The target is a cytochrome c5 family protein from Halomonas.

Target sequence: MKTLSAALVAATAALAFSVTAQAEPDGEAIYNQACMACHMTGAAGAPIKGDAEAWEPRLEKGIEILYTHSIEGFNAMPPKGGNLSLSDEEVKASVDFMVSAVE

Starting binder sequence: PYREMYRLFEEMVRWAEENPDASLEERERQRQALFAQVDALDLSDEQRLLMRAFVNLLTGAGFSPEARRAFVRDIRRLFRRLINQ

Backbone model:
Amino acid sequence: MKTLSAALVAATAALAFSVTAQAEPDGEAIYNQACMACHMTGAAGAPIKGDAEAWEPRLEKGIEILYTHSIEGFNAMPPKGGNLSLSDEEVKASVDFMVSAVE
Amino acid sequence: PYREMYRLFEEMVRWAEENPDASLEERERQRQALFAQVDALDLSDEQRLLMRAFVNLLTGAGFSPEARRAFVRDIRRLFRRLINQ
């Protein structure tokens, strides 16, 4: 009976660890990795993250156009921030993160 | 640390200009080597994140020569301002 109690505690700890297997795209992490180079610095005409005045004309085009341009590239902005391994959903999460800074 | 950051940025640019056809494996190897150099600099967390973002962009395959030139021009201007403050 004493050995059963120790096994039960170990099994509980293992189950708790396994329930954290899935996460949605982290828009901030993707921004830091793929978008920050231009959107933190303003390089190549990028609207700086958090600059509501710079973002206003882009937001007027609508969120679906912002997604499309980020995924396919637009002018100096490379497709998916230059990281072609990103899924469309990951790119959209980074756009949502940047848009949230000005809405 | 802006002078050291600028010197390393120019190394990233030179690599990108000299290696337009690098394989994904070569790009990953260079990315890791440059990360090690960034991490060796005494940078704030924000400065380190930015320099690592430059590494990711300049070693990546999706960055056309025209887009790279526009980016590099503006970052060079930024560094010159930061150094001369």
């Amino acid at each position: 009976m004493k050995t059963l109690s120790a096994a039960l505690v170990a099994a509980t700890a293992a189950l708790a660890f396994s329930v954290t297997a899935q996460a949605e795209p982290d828009g901030e992490a993707i921004y830091n990795q793929a978008c920050m180079a231009c959107h933190m610095t303003g390089a190549a005409g990028a609207p700086i993250k958090g600059d509501a005045e710079a973002w206003e004309p882009r937001l007027e085009k609508g969120i679906e156009i912002l997604y499309t341009h980020s995924i396919e590239g637009f002018n100096a902005m490379p497709p998916k921030g230059g990281n072609l391994s990103l899924s469309d959903e990951e790119v959209k999460a980074s756009v949502d993160f940047m848009v949230s800074a000005v809405e | 640390p802006y002078r050291e950051m600028y010197r390393l940025f120019e190394e990233m640019v030179r690599w990108a200009e000299e290696n337009p056809d690098a394989s994904l494996e070569e790009r990953e190897r260079q990315r890791q080597a440059l990360f090690a150099q960034v991490d060796a600099l005494d940078l704030s967390d924000e400065q380190r994140l930015l320099m690592r973002a430059f590494v990711n962009l300049l070693t990546g395959a999706g960055f056309s020569p025209e887009a790279r030139r526009a980016f590099v021009r503006d970052i060079r201007r930024l560094f010159r301002r930061l150094i001369n403050q």

Every structure and binding outcome here is computed rather than measured.

## Candidate 1

The binder's Phe54, in helix 3, rests against target Ala37 and Thr41. Would one anticipate p.Phe54Tyr to bind less well than the starting design, our current lead?

Prediction: Yes, much weaker binding is anticipated. Tyrosine keeps Ala37 but loses Thr41, perhaps because its added hydroxyl fits poorly here.

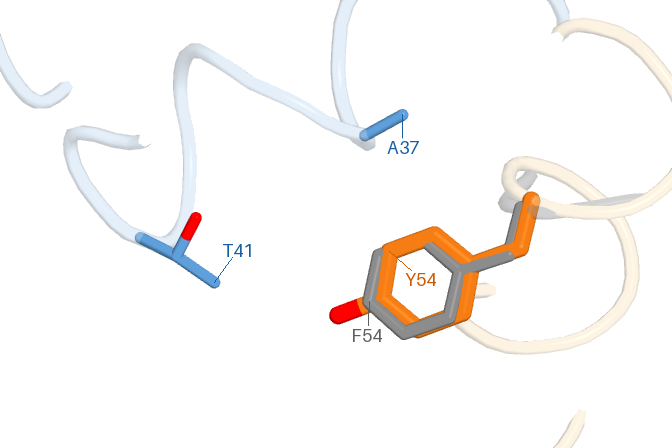
p.Phe54Tyr beside target Ala37 and Thr41, with the old side chain gray, the new one orange and target residues blue. Dashes in these pictures mark polar contacts in a single prediction; the discussion ignores those that don't recur across predictions.

## Candidate 2

Binder Ala53, in helix 3, touches target Met36 and Ala37. Does the binder attach better after p.Ala53Asn?

Prediction: No, it is expected to attach far less well. No reliable bound arrangement emerges. Asparagine may be too large for this close approach.

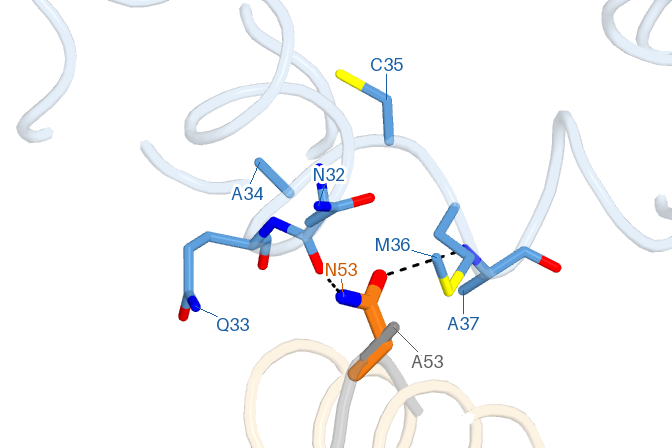
p.Ala53Asn with the target stretch from Asn32 to Ala37.

## Candidate 3

Binder Leu50, also in helix 3, lies against target Met40 and Thr41. Suppose p.Leu50Arg were introduced: what would happen to binding?

Prediction: It would probably weaken greatly. The binder cannot be placed with confidence. A long, charged side chain plausibly suits this largely nonpolar patch poorly.

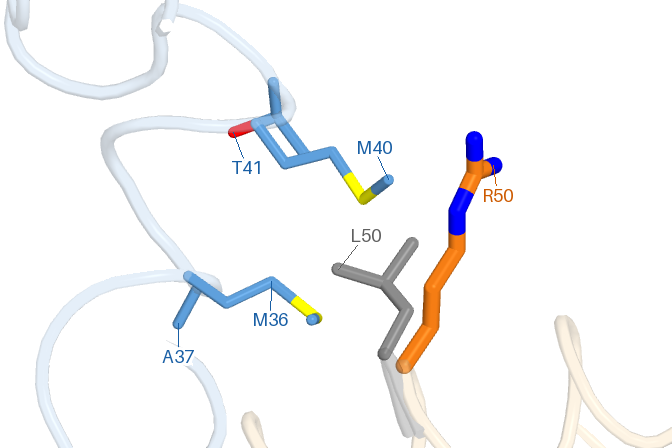
p.Leu50Arg near target Met40 and Thr41.

## Candidate 4

In binder helix 4, Phe71 touches target Ala37, Cys38 and Ala43, while Ile75 touches Thr41 and Ala43. Is p.Phe71Leu/p.Ile75Leu bad news for binding?

Prediction: Yes, modelled binding weakens. Leu75 keeps both partners, while Leu71 trades Ala37 for Ala44. Binder Ala61 gains contacts with target Gly82 and Leu84, but helix 3 loosens against target Met40 and Thr41. The binder may have shifted, through either substitution.

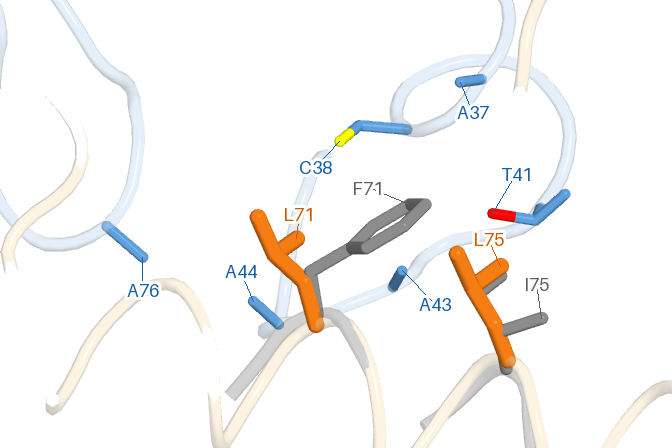
p.Phe71Leu/p.Ile75Leu near target Ala37, Cys38, Thr41, Ala43 and Ala44.

## Candidate 5

Binder Ala53 sits against target Met36 and Ala37. Can p.Ala53Leu be regarded as beneficial for engaging the target?

Prediction: No, it is computed to be highly detrimental. No dependable complex appears. Nonpolar leucine fares as badly as polar asparagine, suggesting that size is the obstacle.

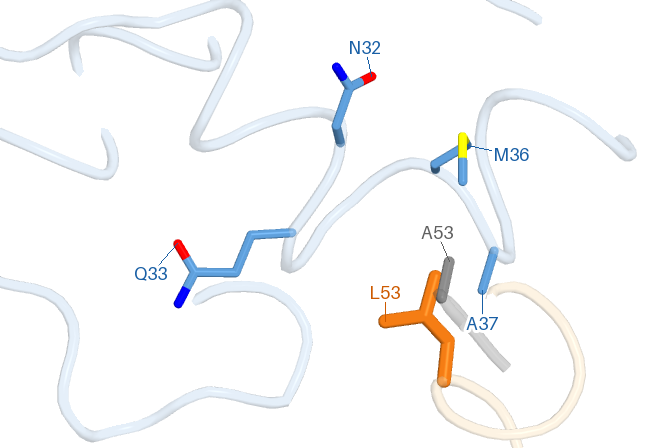
p.Ala53Leu near target Met36 and Ala37.

## Candidate 6

Binder Leu50 contacts target Met40 and Thr41, and Phe54 contacts Ala37 and Thr41. Would one anticipate p.Leu50Met/p.Phe54Tyr to bind less well than the current lead?

Prediction: Yes, far weaker binding is anticipated. Both positions lose Thr41, keeping only their other partner. Tyrosine alone was already costly, so methionine's share is unclear.

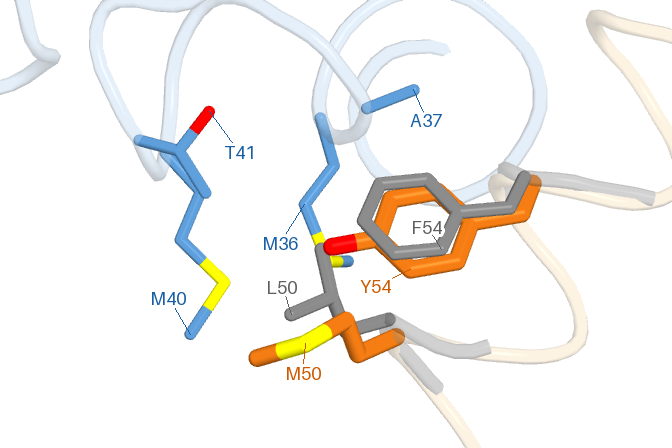
p.Leu50Met/p.Phe54Tyr near target Ala37, Met40 and Thr41.

## Candidate 7

Gly60, in a binder loop, has no lasting contact with the target. Does the binder attach better after p.Gly60Ser?

Prediction: Yes, it is expected to attach better. Serine hydrogen-bonds to the backbone of target Gly82, probably anchoring one loop to the other. This becomes the current lead.

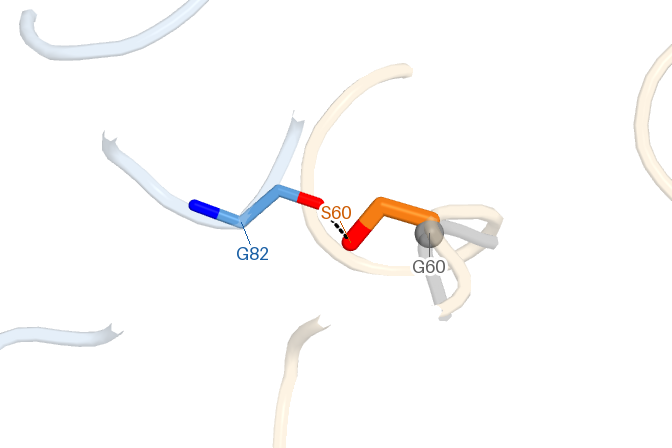
p.Gly60Ser beside target Gly82.

## Candidate 8

In the current lead, binder Leu50 touches target Met36 and Thr41. Suppose p.Leu50Met were introduced alone: what would happen to binding?

Prediction: It would probably weaken sharply. Methionine only grazes Met36 and loses Thr41. Being hydrophobic seems insufficient without leucine's branched shape.

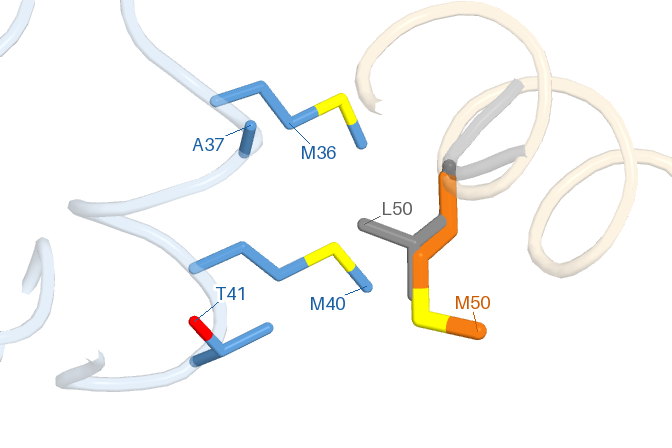
p.Leu50Met near target Met36 and Thr41.

## Candidate 9

Binder Leu49, in helix 3, leans on target Asn32 and Met36. Is p.Leu49Phe bad news for binding?

Prediction: Yes, modelled binding falls steeply. Phenylalanine retains only Met36, and neighbouring binder Leu50 loses its contact with that residue. The rigid ring may disturb how both sit.

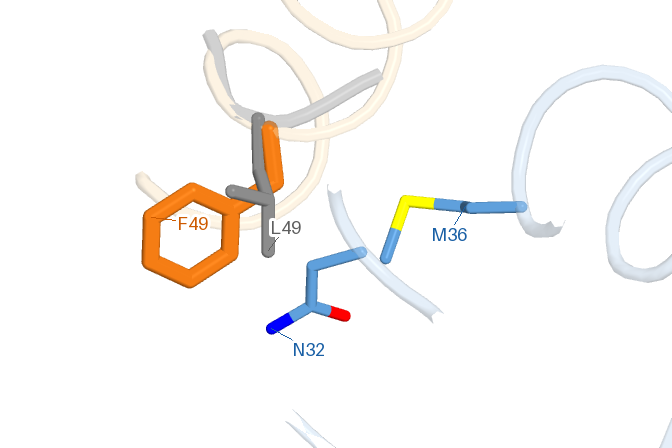
p.Leu49Phe beside target Asn32 and Met36.

## Candidate 10

Binder Leu50 spans target Met36 and Thr41. Can p.Leu50Asn be regarded as beneficial?

Prediction: No, it is computed to be very detrimental. Asparagine touches only target Met40, which binder Glu46 no longer reaches. A polar amide apparently cannot replace leucine's close nonpolar fit.

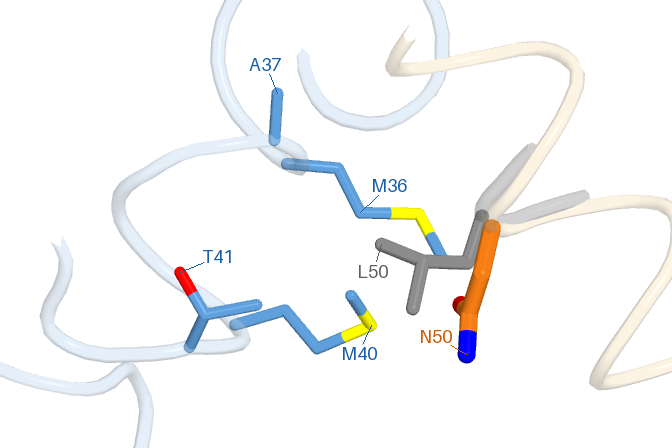
p.Leu50Asn near target Met36, Met40 and Thr41.

## Candidate 11

Binder Ser60 hydrogen-bonds to target Gly82, and Ile75 meets target Thr41 and Ala43. Would one anticipate p.Ser60Leu/p.Ile75Phe to bind less well than the current lead?

Prediction: Yes, much weaker binding is anticipated. The binder's placement becomes uncertain. Leucine lacks serine's hydroxyl and phenylalanine may crowd Thr41, but their effects cannot be separated.

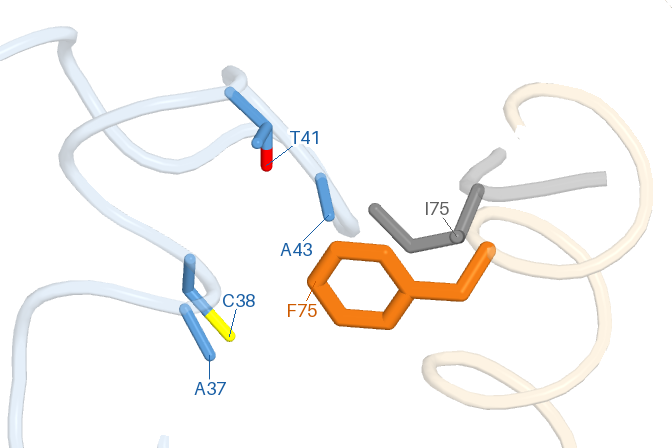
p.Ile75Phe near target Thr41 and Ala43.

## Candidate 12

In binder helix 4, Ala67 just brushes target Ala76, and Ala70 contacts target Ala44. Does the binder attach better after p.Ala67Ser/p.Ala70Ile?

Prediction: Yes, stronger attachment is expected. Ser67 settles against Ala76 and hydrogen-bonds to its backbone, while Ile70 offers Ala44 a larger nonpolar side chain. Either or both could explain the gain. The pair joins Ser60 in the current lead.

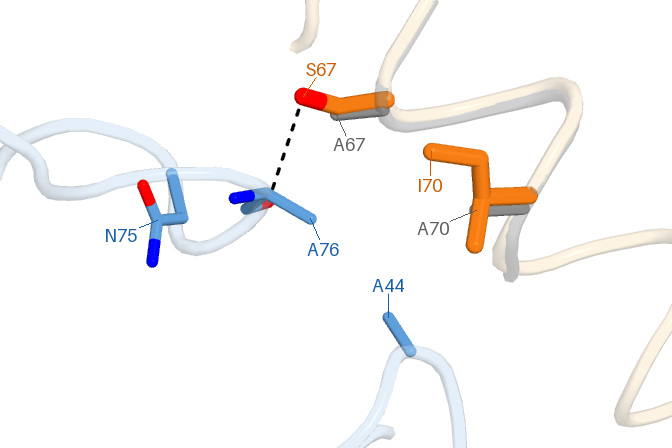
p.Ala67Ser/p.Ala70Ile near target Ala44 and Ala76.

## Candidate 13

Binder Leu50 now touches target Met36, Met40 and Thr41, while Phe71 covers target Ala37, Cys38 and Ala43. Suppose p.Leu50Met/p.Phe71Asp were introduced: what would happen to binding?

Prediction: It would probably weaken drastically. No trustworthy complex results. Methionine was already unfavourable alone, and aspartate may add to the damage by putting charge on a nonpolar patch.

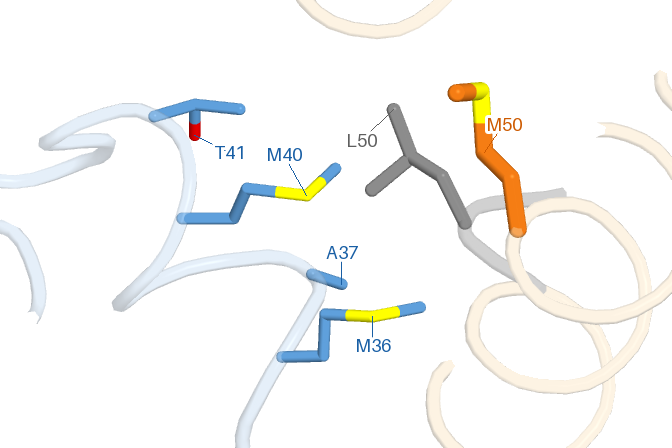
p.Leu50Met near target Met36, Met40 and Thr41.

## Candidate 14

Binder Gly62, in a loop, shares a backbone-to-backbone hydrogen bond with target Gly82. Is p.Gly62Ala bad news for binding?

Prediction: No, it is good news, as modelled binding improves. In place of that bond, alanine nestles against target Gly82 and Leu84. The added methyl contact seems to outweigh both the lost bond and binder Ala53 parting from target Met36. This becomes the current lead.

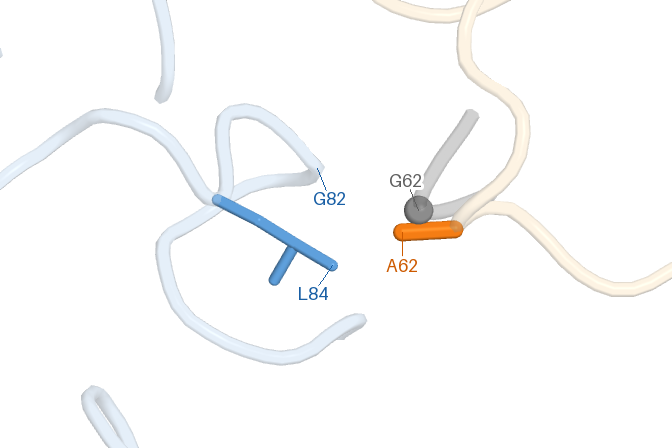
p.Gly62Ala beside target Gly82 and Leu84.

## Candidate 15

Binder Phe71 rests on target Ala37, Cys38 and Ala43. Can p.Phe71Leu alone be regarded as beneficial?

Prediction: No, it is computed to be strongly detrimental. Leucine again trades Ala37 for Ala44. Despite small gains elsewhere, binder Leu50 loses target Thr41, and binder Ser67 loses its hydrogen bond to target Ala76. The aromatic ring may hold the wider interface in position.

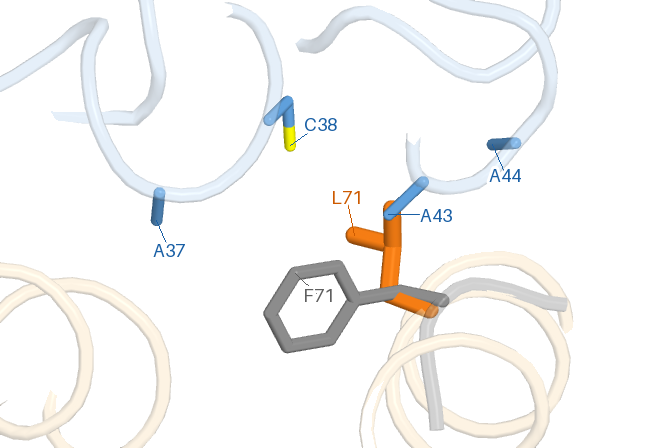
p.Phe71Leu near target Ala37, Cys38, Ala43 and Ala44.

## Candidate 16

Binder Ala53 touches target Ala37, while Ser60 touches and hydrogen-bonds to target Gly82. Would one anticipate p.Ala53Ile/p.Ser60Leu to bind less well than the current lead?

Prediction: Yes, far weaker binding is anticipated. No bound arrangement is convincing. Isoleucine may crowd position 53 as earlier replacements seemed to, and leucine removes the hydroxyl at 60, but neither is tested alone.

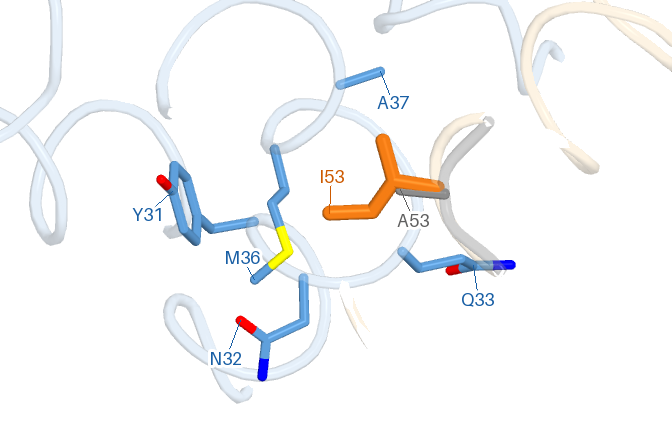
p.Ala53Ile laid onto the earlier design's pose, near target Met36 and Ala37.

## What the target wants

The best design is candidate 14, carrying p.Gly60Ser/p.Gly62Ala/p.Ala67Ser/p.Ala70Ile. It is predicted to bind far better than the starting design, with a confidently modelled interface.

Final binder sequence: PYREMYRLFEEMVRWAEENPDASLEERERQRQALFAQVDALDLSDEQRLLMRAFVNLLTSAAFSPESRRIFVRDIRRLFRRLINQ

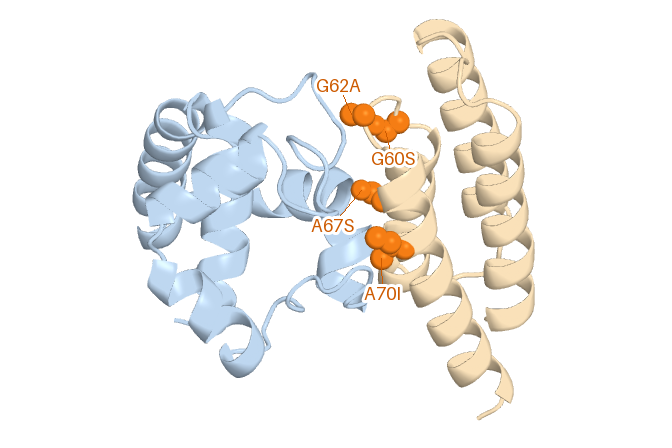
The whole final complex, with the target pale blue, the binder pale orange and side chains that differ from the start as orange spheres.

The predictions favor preserving a close hydrophobic fit around target Met36, Ala37, Cys38, Met40, Thr41 and Ala43. On the binder, that means leucines at 49 and 50, a small alanine at 53, and phenylalanines at 54 and 71. Ile75 stays too, though it is never varied alone. Binder Asn56 and Asp74, both untested, supply hydrogen bonds to the backbone of target Gln33 and Ala44.

The predicted gains come along the target's loops: a serine at binder position 60 to bond with Gly82, an alanine at 62 against Gly82 and Leu84, and the pairing of Ser67 and Ile70 facing Ala76 and Ala44.

The predictions argue against enlarging binder position 53 or putting polar or charged residues at 50. They also disfavor seemingly mild swaps in the central patch: phenylalanine at 49, methionine at 50, tyrosine at 54 and leucine at 71.